# A helical minibinder for a DUF3243 domain-containing protein

The target, a DUF3243 domain-containing protein: MNNNTETVENKVEDKLNEMSQEKKDNILSSFNEFKSYLGDKVTKGEKLGLNDNQLALAAKKTADYLATHEEPQNEAQYLLHELWKVGNEEEQHHLAHMLVKLVKE

The starting binder, 74 residues long: EEEEEEEEEEEERRLRRRLIQLLVWLALILSGIDAIVALKRSGIDPNDEDAFEAAIRGAVPDAKAFARRLEEED

Computed backbone of the complex, before any changes:
């Protein structure tokens, strides 16, 4: 009964795909909360007349402060800390600008 | 079957924890937006480096509180 065998294999594949999608949805929920929280702050700045470059400069100055006053607590934070340190001022400002754009989406 | 579900839930929890760790650091960086907003509302020159650093120190705890709330929503 080839149809029964194929049906079982299809059910297993569907189960695996469904589990993978649920896993992605759970992971992305924290990212969406992050964007909502910080997007509100960007909106406040824009209502006060601040543009993306000014917001990015504020973020860059904060990252510079954190690089000298806070220690990364885990591997993920250490990676971002090291990434920041290898950049020059233009690269750091562009990265900060990308972060401002990320939370506006 | 139950052991596989427990392993997948633990793996998912670990992956979510790694994401949150990245988001915490990014939220700390972006707390500078609160700092410059506070300076502008107070009429303080945002080029005043001492004032801006003080505003950053004031904004960082709020970002850390958000990070703790995000971590606790498991």
């Amino acid at each position: 009964m080839n149809n029964n065998t194929e049906t079982v294999e299809n059910k297993v594949e569907d189960k695996l795909n469904e589990m993978s999608q649920e896993k992605k949805d759970n992971i992305l929920s924290s990212f969406n909360e992050f964007k909502s929280y910080l997007g509100d702050k960007v909106t406040k700045g824009e209502k006060l007349g601040l543009n993306d470059n000014q917001l990015a400069l504020a973020a860059k100055k904060t990252a510079d402060y954190l690089a000298t006053h806070e220690e990364p607590q885990n591997e993920a934070q250490y990676l971002l800390h090291e990434l920041w340190k290898v950049g020059n001022e233009e690269e750091q400002h562009h990265l900060a600008h990308m972060l401002v754009k990320l939370v506006k989406e | 079957e139950e052991e596989e579900e427990e392993e997948e839930e633990e793996e998912e929890r670990r992956l979510r924890r790694r994401l949150i760790q990245l988001l915490v650091w990014l939220a700390l960086i972006l707390s500078g937006i609160d700092a410059i907003v506070a300076l502008k509302r107070s009429g303080i020159d945002p080029n005043d480096e001492d004032a801006f650093e003080a505003a950053i120190r004031g904004a960082v705890p709020d970002a850390k509180a958000f990070a703790r709330r995000l971590e606790e929503e498991d």

The site is mostly helical. Target F31, F34, L38, L80 and L99 offer a nonpolar surface to the binder's first helix, which runs on toward target V42, L48 and L55. The second helix meets target Y37, K61 and Y65. All structures and effects on binding described here are computed, not measured in a laboratory.

Each step makes replacements in the template, the best binder so far, and is judged against it.

## Step 1

R18->L + L26->I is predicted to stabilize the complex, and the variant becomes the template. I26 keeps leucine's contacts with target F34 and L99 but gives up target L80. Position 18 stays peripheral, grazing target A76, while binder E53 gains a hydrogen bond to target H69. Branched isoleucine may suit its nonpolar surroundings, but the two effects cannot be separated.

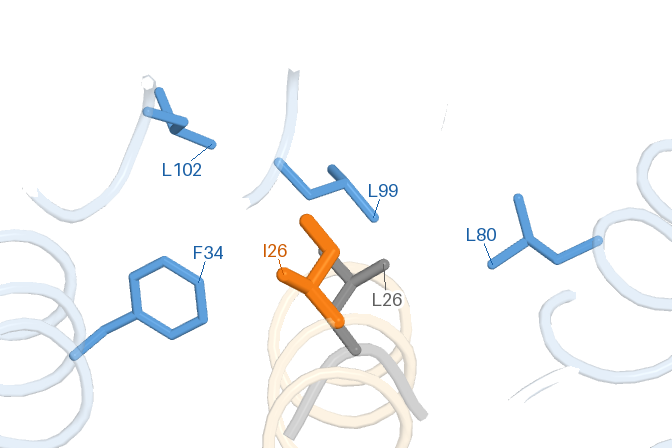
L26->I near target F34, L80 and L99, with the old side chain gray, the new one orange and target residues blue. Here and below, any dashes link polar atoms that lie close in one sampled model; the text counts only contacts that most of the models share.

## Step 2

With L22->D + L23->F + L28->K + K40->Q, the modelled interaction gets much weaker, and the template stands. D22 hydrogen-bonds to target N74 but abandons target L80, and Q40 loses the hydrogen bond to the backbone of target L48. F23 retains target F31 and F34, while K28 forms a salt bridge with target E70. The new polar bonds probably fail to repay the cost of placing a charge where leucine covered a nonpolar surface.

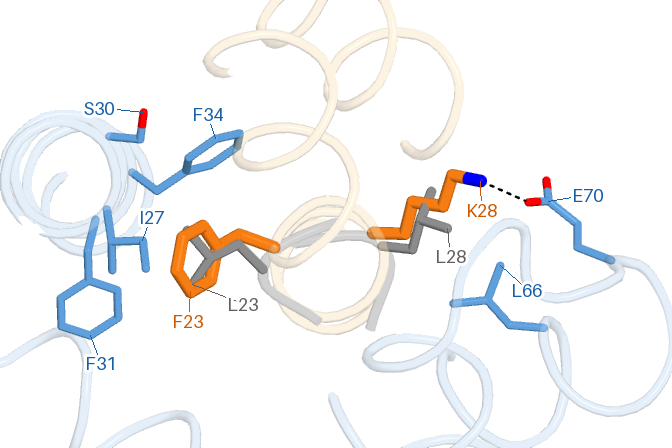
L23->F and L28->K with target F31, F34, L66 and E70.

## Step 3

L28->Q + V37->I is predicted to destabilize the complex and is set aside. Locally both look useful: Q28 settles against target L66, and I37 adds target G45 to valine's partners, K44 and L48. Elsewhere, binder I33 loses target V42, and binder D62 loses its bonds to target Y37 and K41. These more distant losses may outweigh the gains.

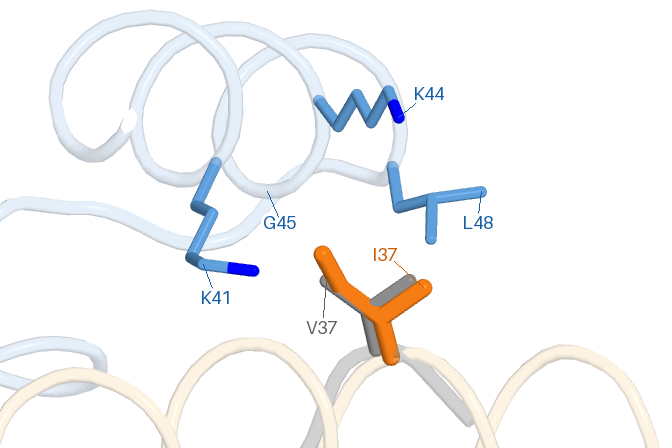
V37->I beside target K44, G45 and L48.

## Step 4

P46->I + E73->Q makes the modelled interaction stronger, and both are kept. E73 sat near target E33, a like charge, whereas neutral Q73 hydrogen-bonds to target E33 and S30. Turning repulsion into attraction is a plausible source of the gain, even though several polar bonds lapse elsewhere. In the loop, I46 merely brushes target Q54.

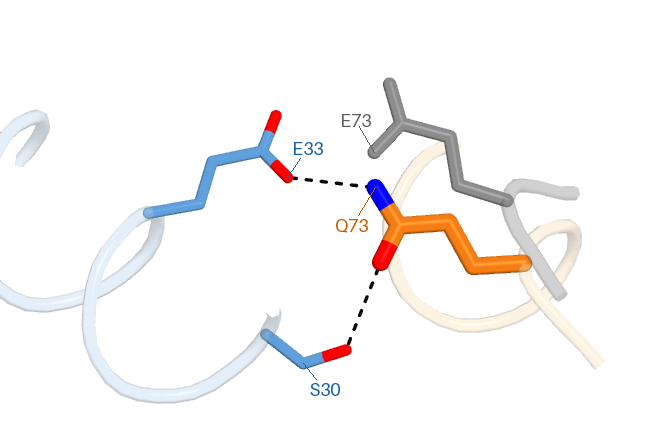
E73->Q facing target S30 and E33.

## Step 5

The pair F52->M + D74->Q is predicted to stabilize the complex and enters the template. The contacts do not explain why: F52 lay against target A58 and K61, M52 only skims K61, and neither residue at 74 has a steady partner here. Removing another acid from the binder's end, near target E33, could help.

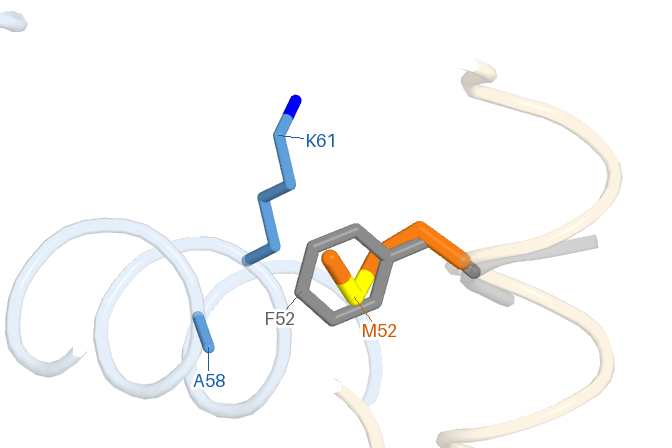
F52->M next to target A58 and K61.

## Step 6

After L18->F + I26->M, the modelled interaction is essentially unchanged, so the template stays. F18 rests on target E75 and A76, which leucine scarcely reached, and M26 meets target F34 and L99 just as isoleucine did. Position 26 seems to accept more than one nonpolar shape, and the extra contact at the rim brings no evident net benefit.

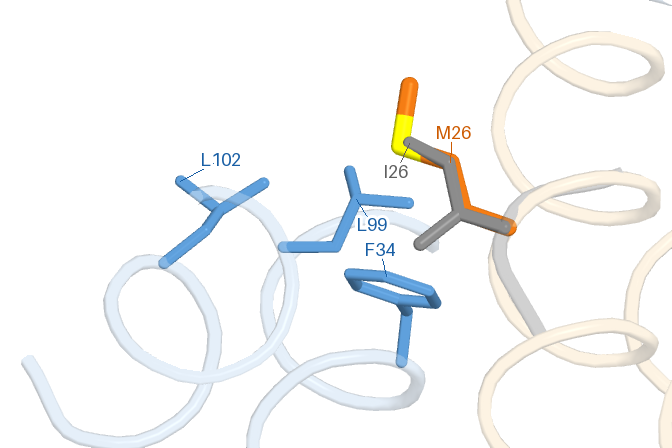
I26->M with target F34, L99 and L102.

## Step 7

For E7->G + L19->F + I20->V + W25->Y, the modelled interaction gets stronger, and all four carry forward. F19 reaches target I27 and F31, where leucine had no steady contact in the template. Y25 keeps tryptophan's contact with target L80 and adds target L66 and Q77. G7 is away from the interface and V20 stays marginal, so the two better-seated aromatic rings are the likeliest contributors.

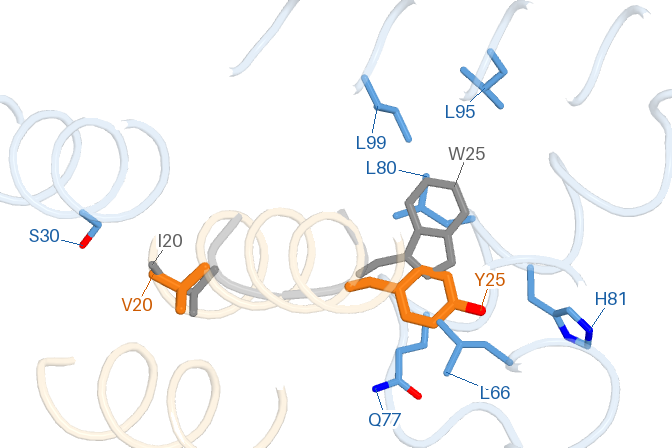
W25->Y and I20->V with target S30, L66, Q77 and L80.

## Step 8

E12->R + I26->V + I33->T + F66->L is predicted to destabilize the complex severely and is discarded. R12 brings a positive charge close to target K23. The other three each give up contact: V26 loses target F34, T33 loses target K41 and V42, and L66 loses target E33. Repulsion and thinner nonpolar packing may both contribute.

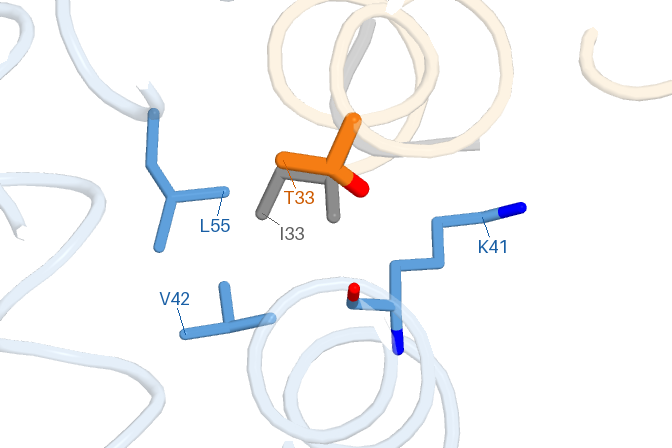
I33->T among target K41, V42 and L55.

## Step 9

Y25->E + V37->T + E49->F + F66->H leaves the modelled interaction weaker, and the template is retained. E25 loses target L66 and puts a carboxylate beside nonpolar target L80. T37 loosens the hold on target L48, F49 cannot form the salt bridge with target K61, and H66 keeps target Y37 but not E33. Making three nonpolar contacts more polar is a likely cost.

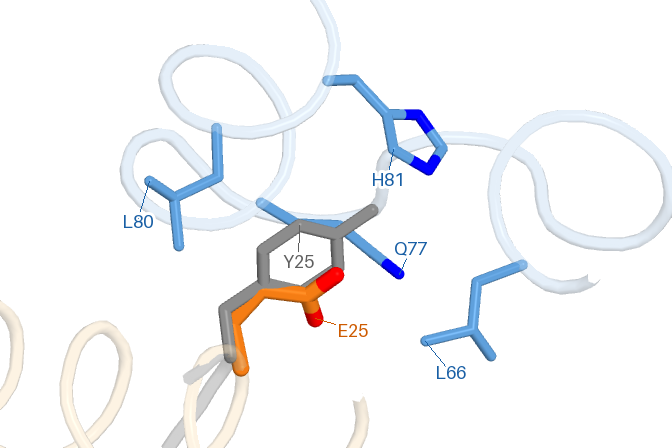
Y25->E near target L66, Q77 and L80.

## Step 10

With G32->K + E49->Q + D62->V + F66->Y, the complex is predicted to be strongly destabilized, and none is kept. The model finds no reliable placement for the binder, so the new contacts are unknown. In the template, G32 lies close enough to target T62 for a backbone hydrogen bond, and lysine may simply not fit. Changes to E49, which paired with target K61, and to the residues facing target Y37 could also matter.

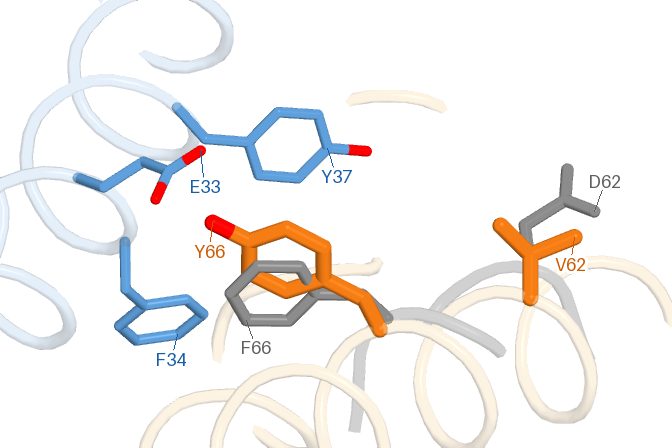
F66->Y and D62->V with target E33, F34 and Y37.

## Step 11

The modelled interaction under R16->N + L23->I + I29->A + R41->K gets much weaker, leaving the template in place. N16, I23 and K41 keep their predecessors' target partners. I29, however, nestled among target A59, A63 and L99, and alanine makes only faint contacts there. Small target side chains leave room for a large binder residue, so an unfilled cavity is the likeliest explanation.

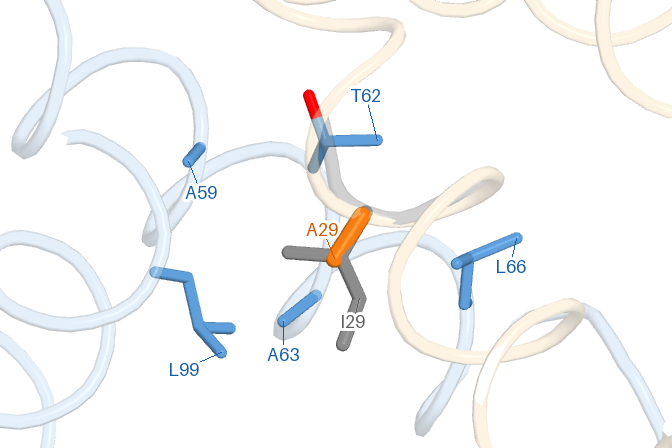
I29->A among target A59, A63 and L99.

## Step 12

E5->V + Q21->N + L22->I + I36->T is predicted to destabilize the complex greatly and is dropped. V5 has no steady partner, and N21 still meets target N74. I22 largely withdraws from target A76 and L80, while T36 retains target L50 but loses Q54 and A58. Both losses plausibly count, and the first suggests that shape matters even between isomers.

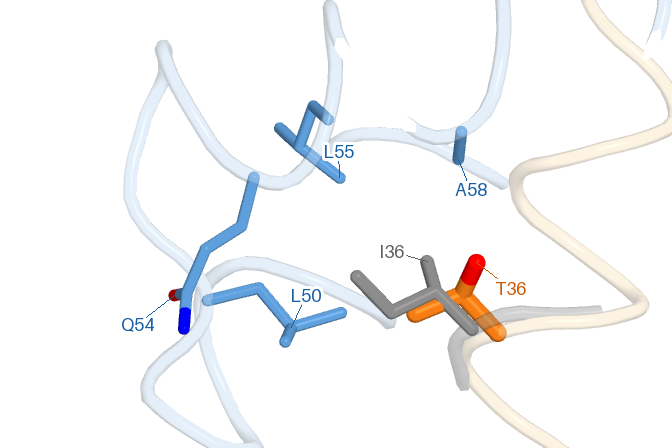
I36->T beside target L50, Q54 and A58.

## Step 13

L28->Q + V37->I + A59->S + V60->L is predicted to stabilize the complex, giving a new template. L60 lies against target Y65 and L66, which valine hardly reached. I37 extends from target L48 to K44 and G45, while Q28 stays marginal and S59 has no steady partner. The first two replacements fared worse in step 3, so the difference may come from L60 or from the changes to the template since then.

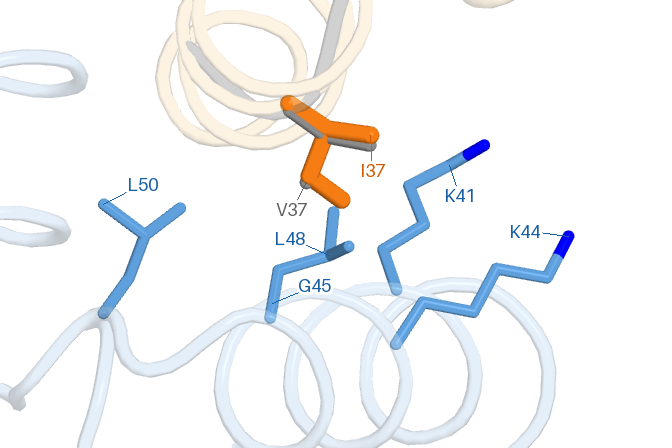
V37->I with target K44, G45, L48 and L50.

## Step 14

I33->V + E49->L has no appreciable effect on the modelled interaction and is not adopted. V33 preserves isoleucine's contacts with target K41, V42 and L55, unlike the similarly sized but polar threonine of step 8. L49 forfeits the salt bridge with target K61, which suggests that this bridge is dispensable.

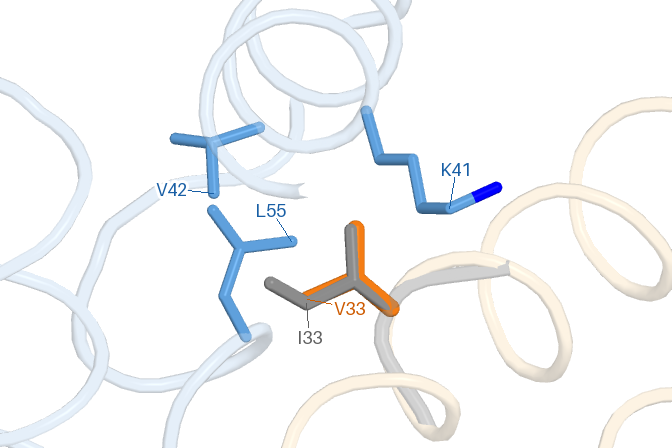
I33->V with target K41, V42 and L55.

## Step 15

On introducing Y25->N + I33->Y + K40->V + E53->Y, the modelled interaction gets far weaker, and the template holds. N25 hydrogen-bonds to target N74 but loses target L66 and L80. Y33 reaches on to target V100 while binder L30 loses that contact, hinting at crowding. V40 adds target L50, and Y53 stays against target Y65. The lost ring at 25 and the added bulk at 33 are the main suspects.

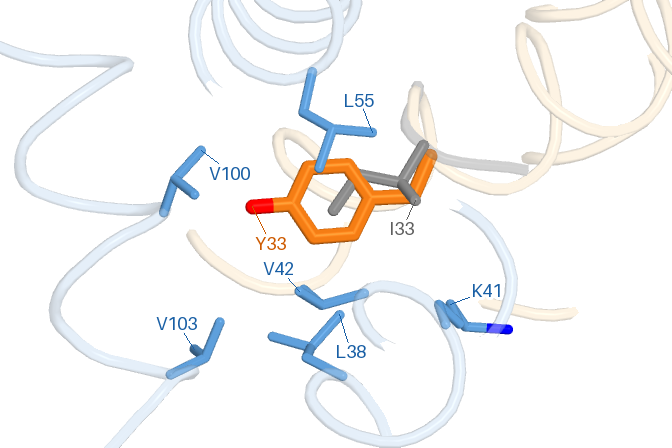
I33->Y among target K41, V42, L55 and V100.

## Step 16

S31->H + E53->H is predicted to destabilize the complex and is not carried forward. Serine only grazed target T62, whereas H31 hydrogen-bonds to target Y37 and leans on target K41. H53 keeps the contact with target Y65. Meanwhile binder Y25 and L60 both lose target L66, and binder I33 loses target V42. The larger residue at 31 may gain its bond by nudging the binder out of position.

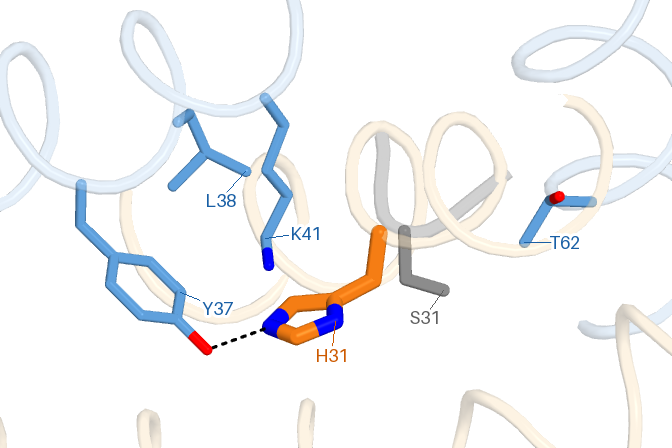
S31->H near target Y37, K41 and T62.

## What the target wants

The best design is the template from step 13, predicted to form a much more stable complex than the starting binder, with a confidently modelled interface: EEEEEEGEEEEERRLRRLFVQLLVYIAQILSGIDAIIALKRSGIDINDEDAMEAAIRGSLPDAKAFARRLEEQQ

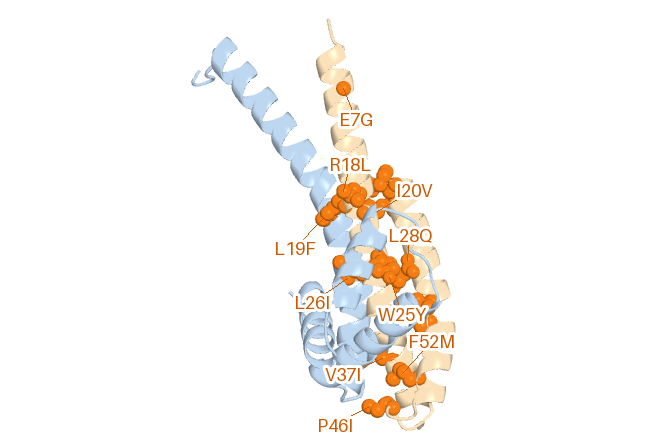
The whole final complex, with the target pale blue, the binder pale orange and side chains that differ from the start as orange spheres.

The predictions favor a continuous nonpolar face on the binder's first helix, although grouped replacements make each assignment an inference. Binder F19, L23, I26 and L30 cover target F31, F34 and L99, with methionine also tolerated at 26. Leucine at 22 and an aromatic ring at 25 cover target L80. Isoleucine at 29 fills the space by target A59 and A63, isoleucine or valine at 33 meets target V42 and L55, and isoleucines at 36 and 37 reach target L50 and L48.

On the second helix, the predictions favor leucine at 60 against target Y65 and L66, phenylalanine at 66 against target Y37, and neutral residues at the end near target E33. Salt bridges border the interface, joining binder E12, D34 and K64 to target K23, K41 and E70, respectively.

The models argue against bulk at binder positions 31 to 33, like charges across the interface, and small or polar substitutes in the nonpolar face. Variants that gain a hydrogen bond while losing nonpolar packing are repeatedly predicted to bind more weakly.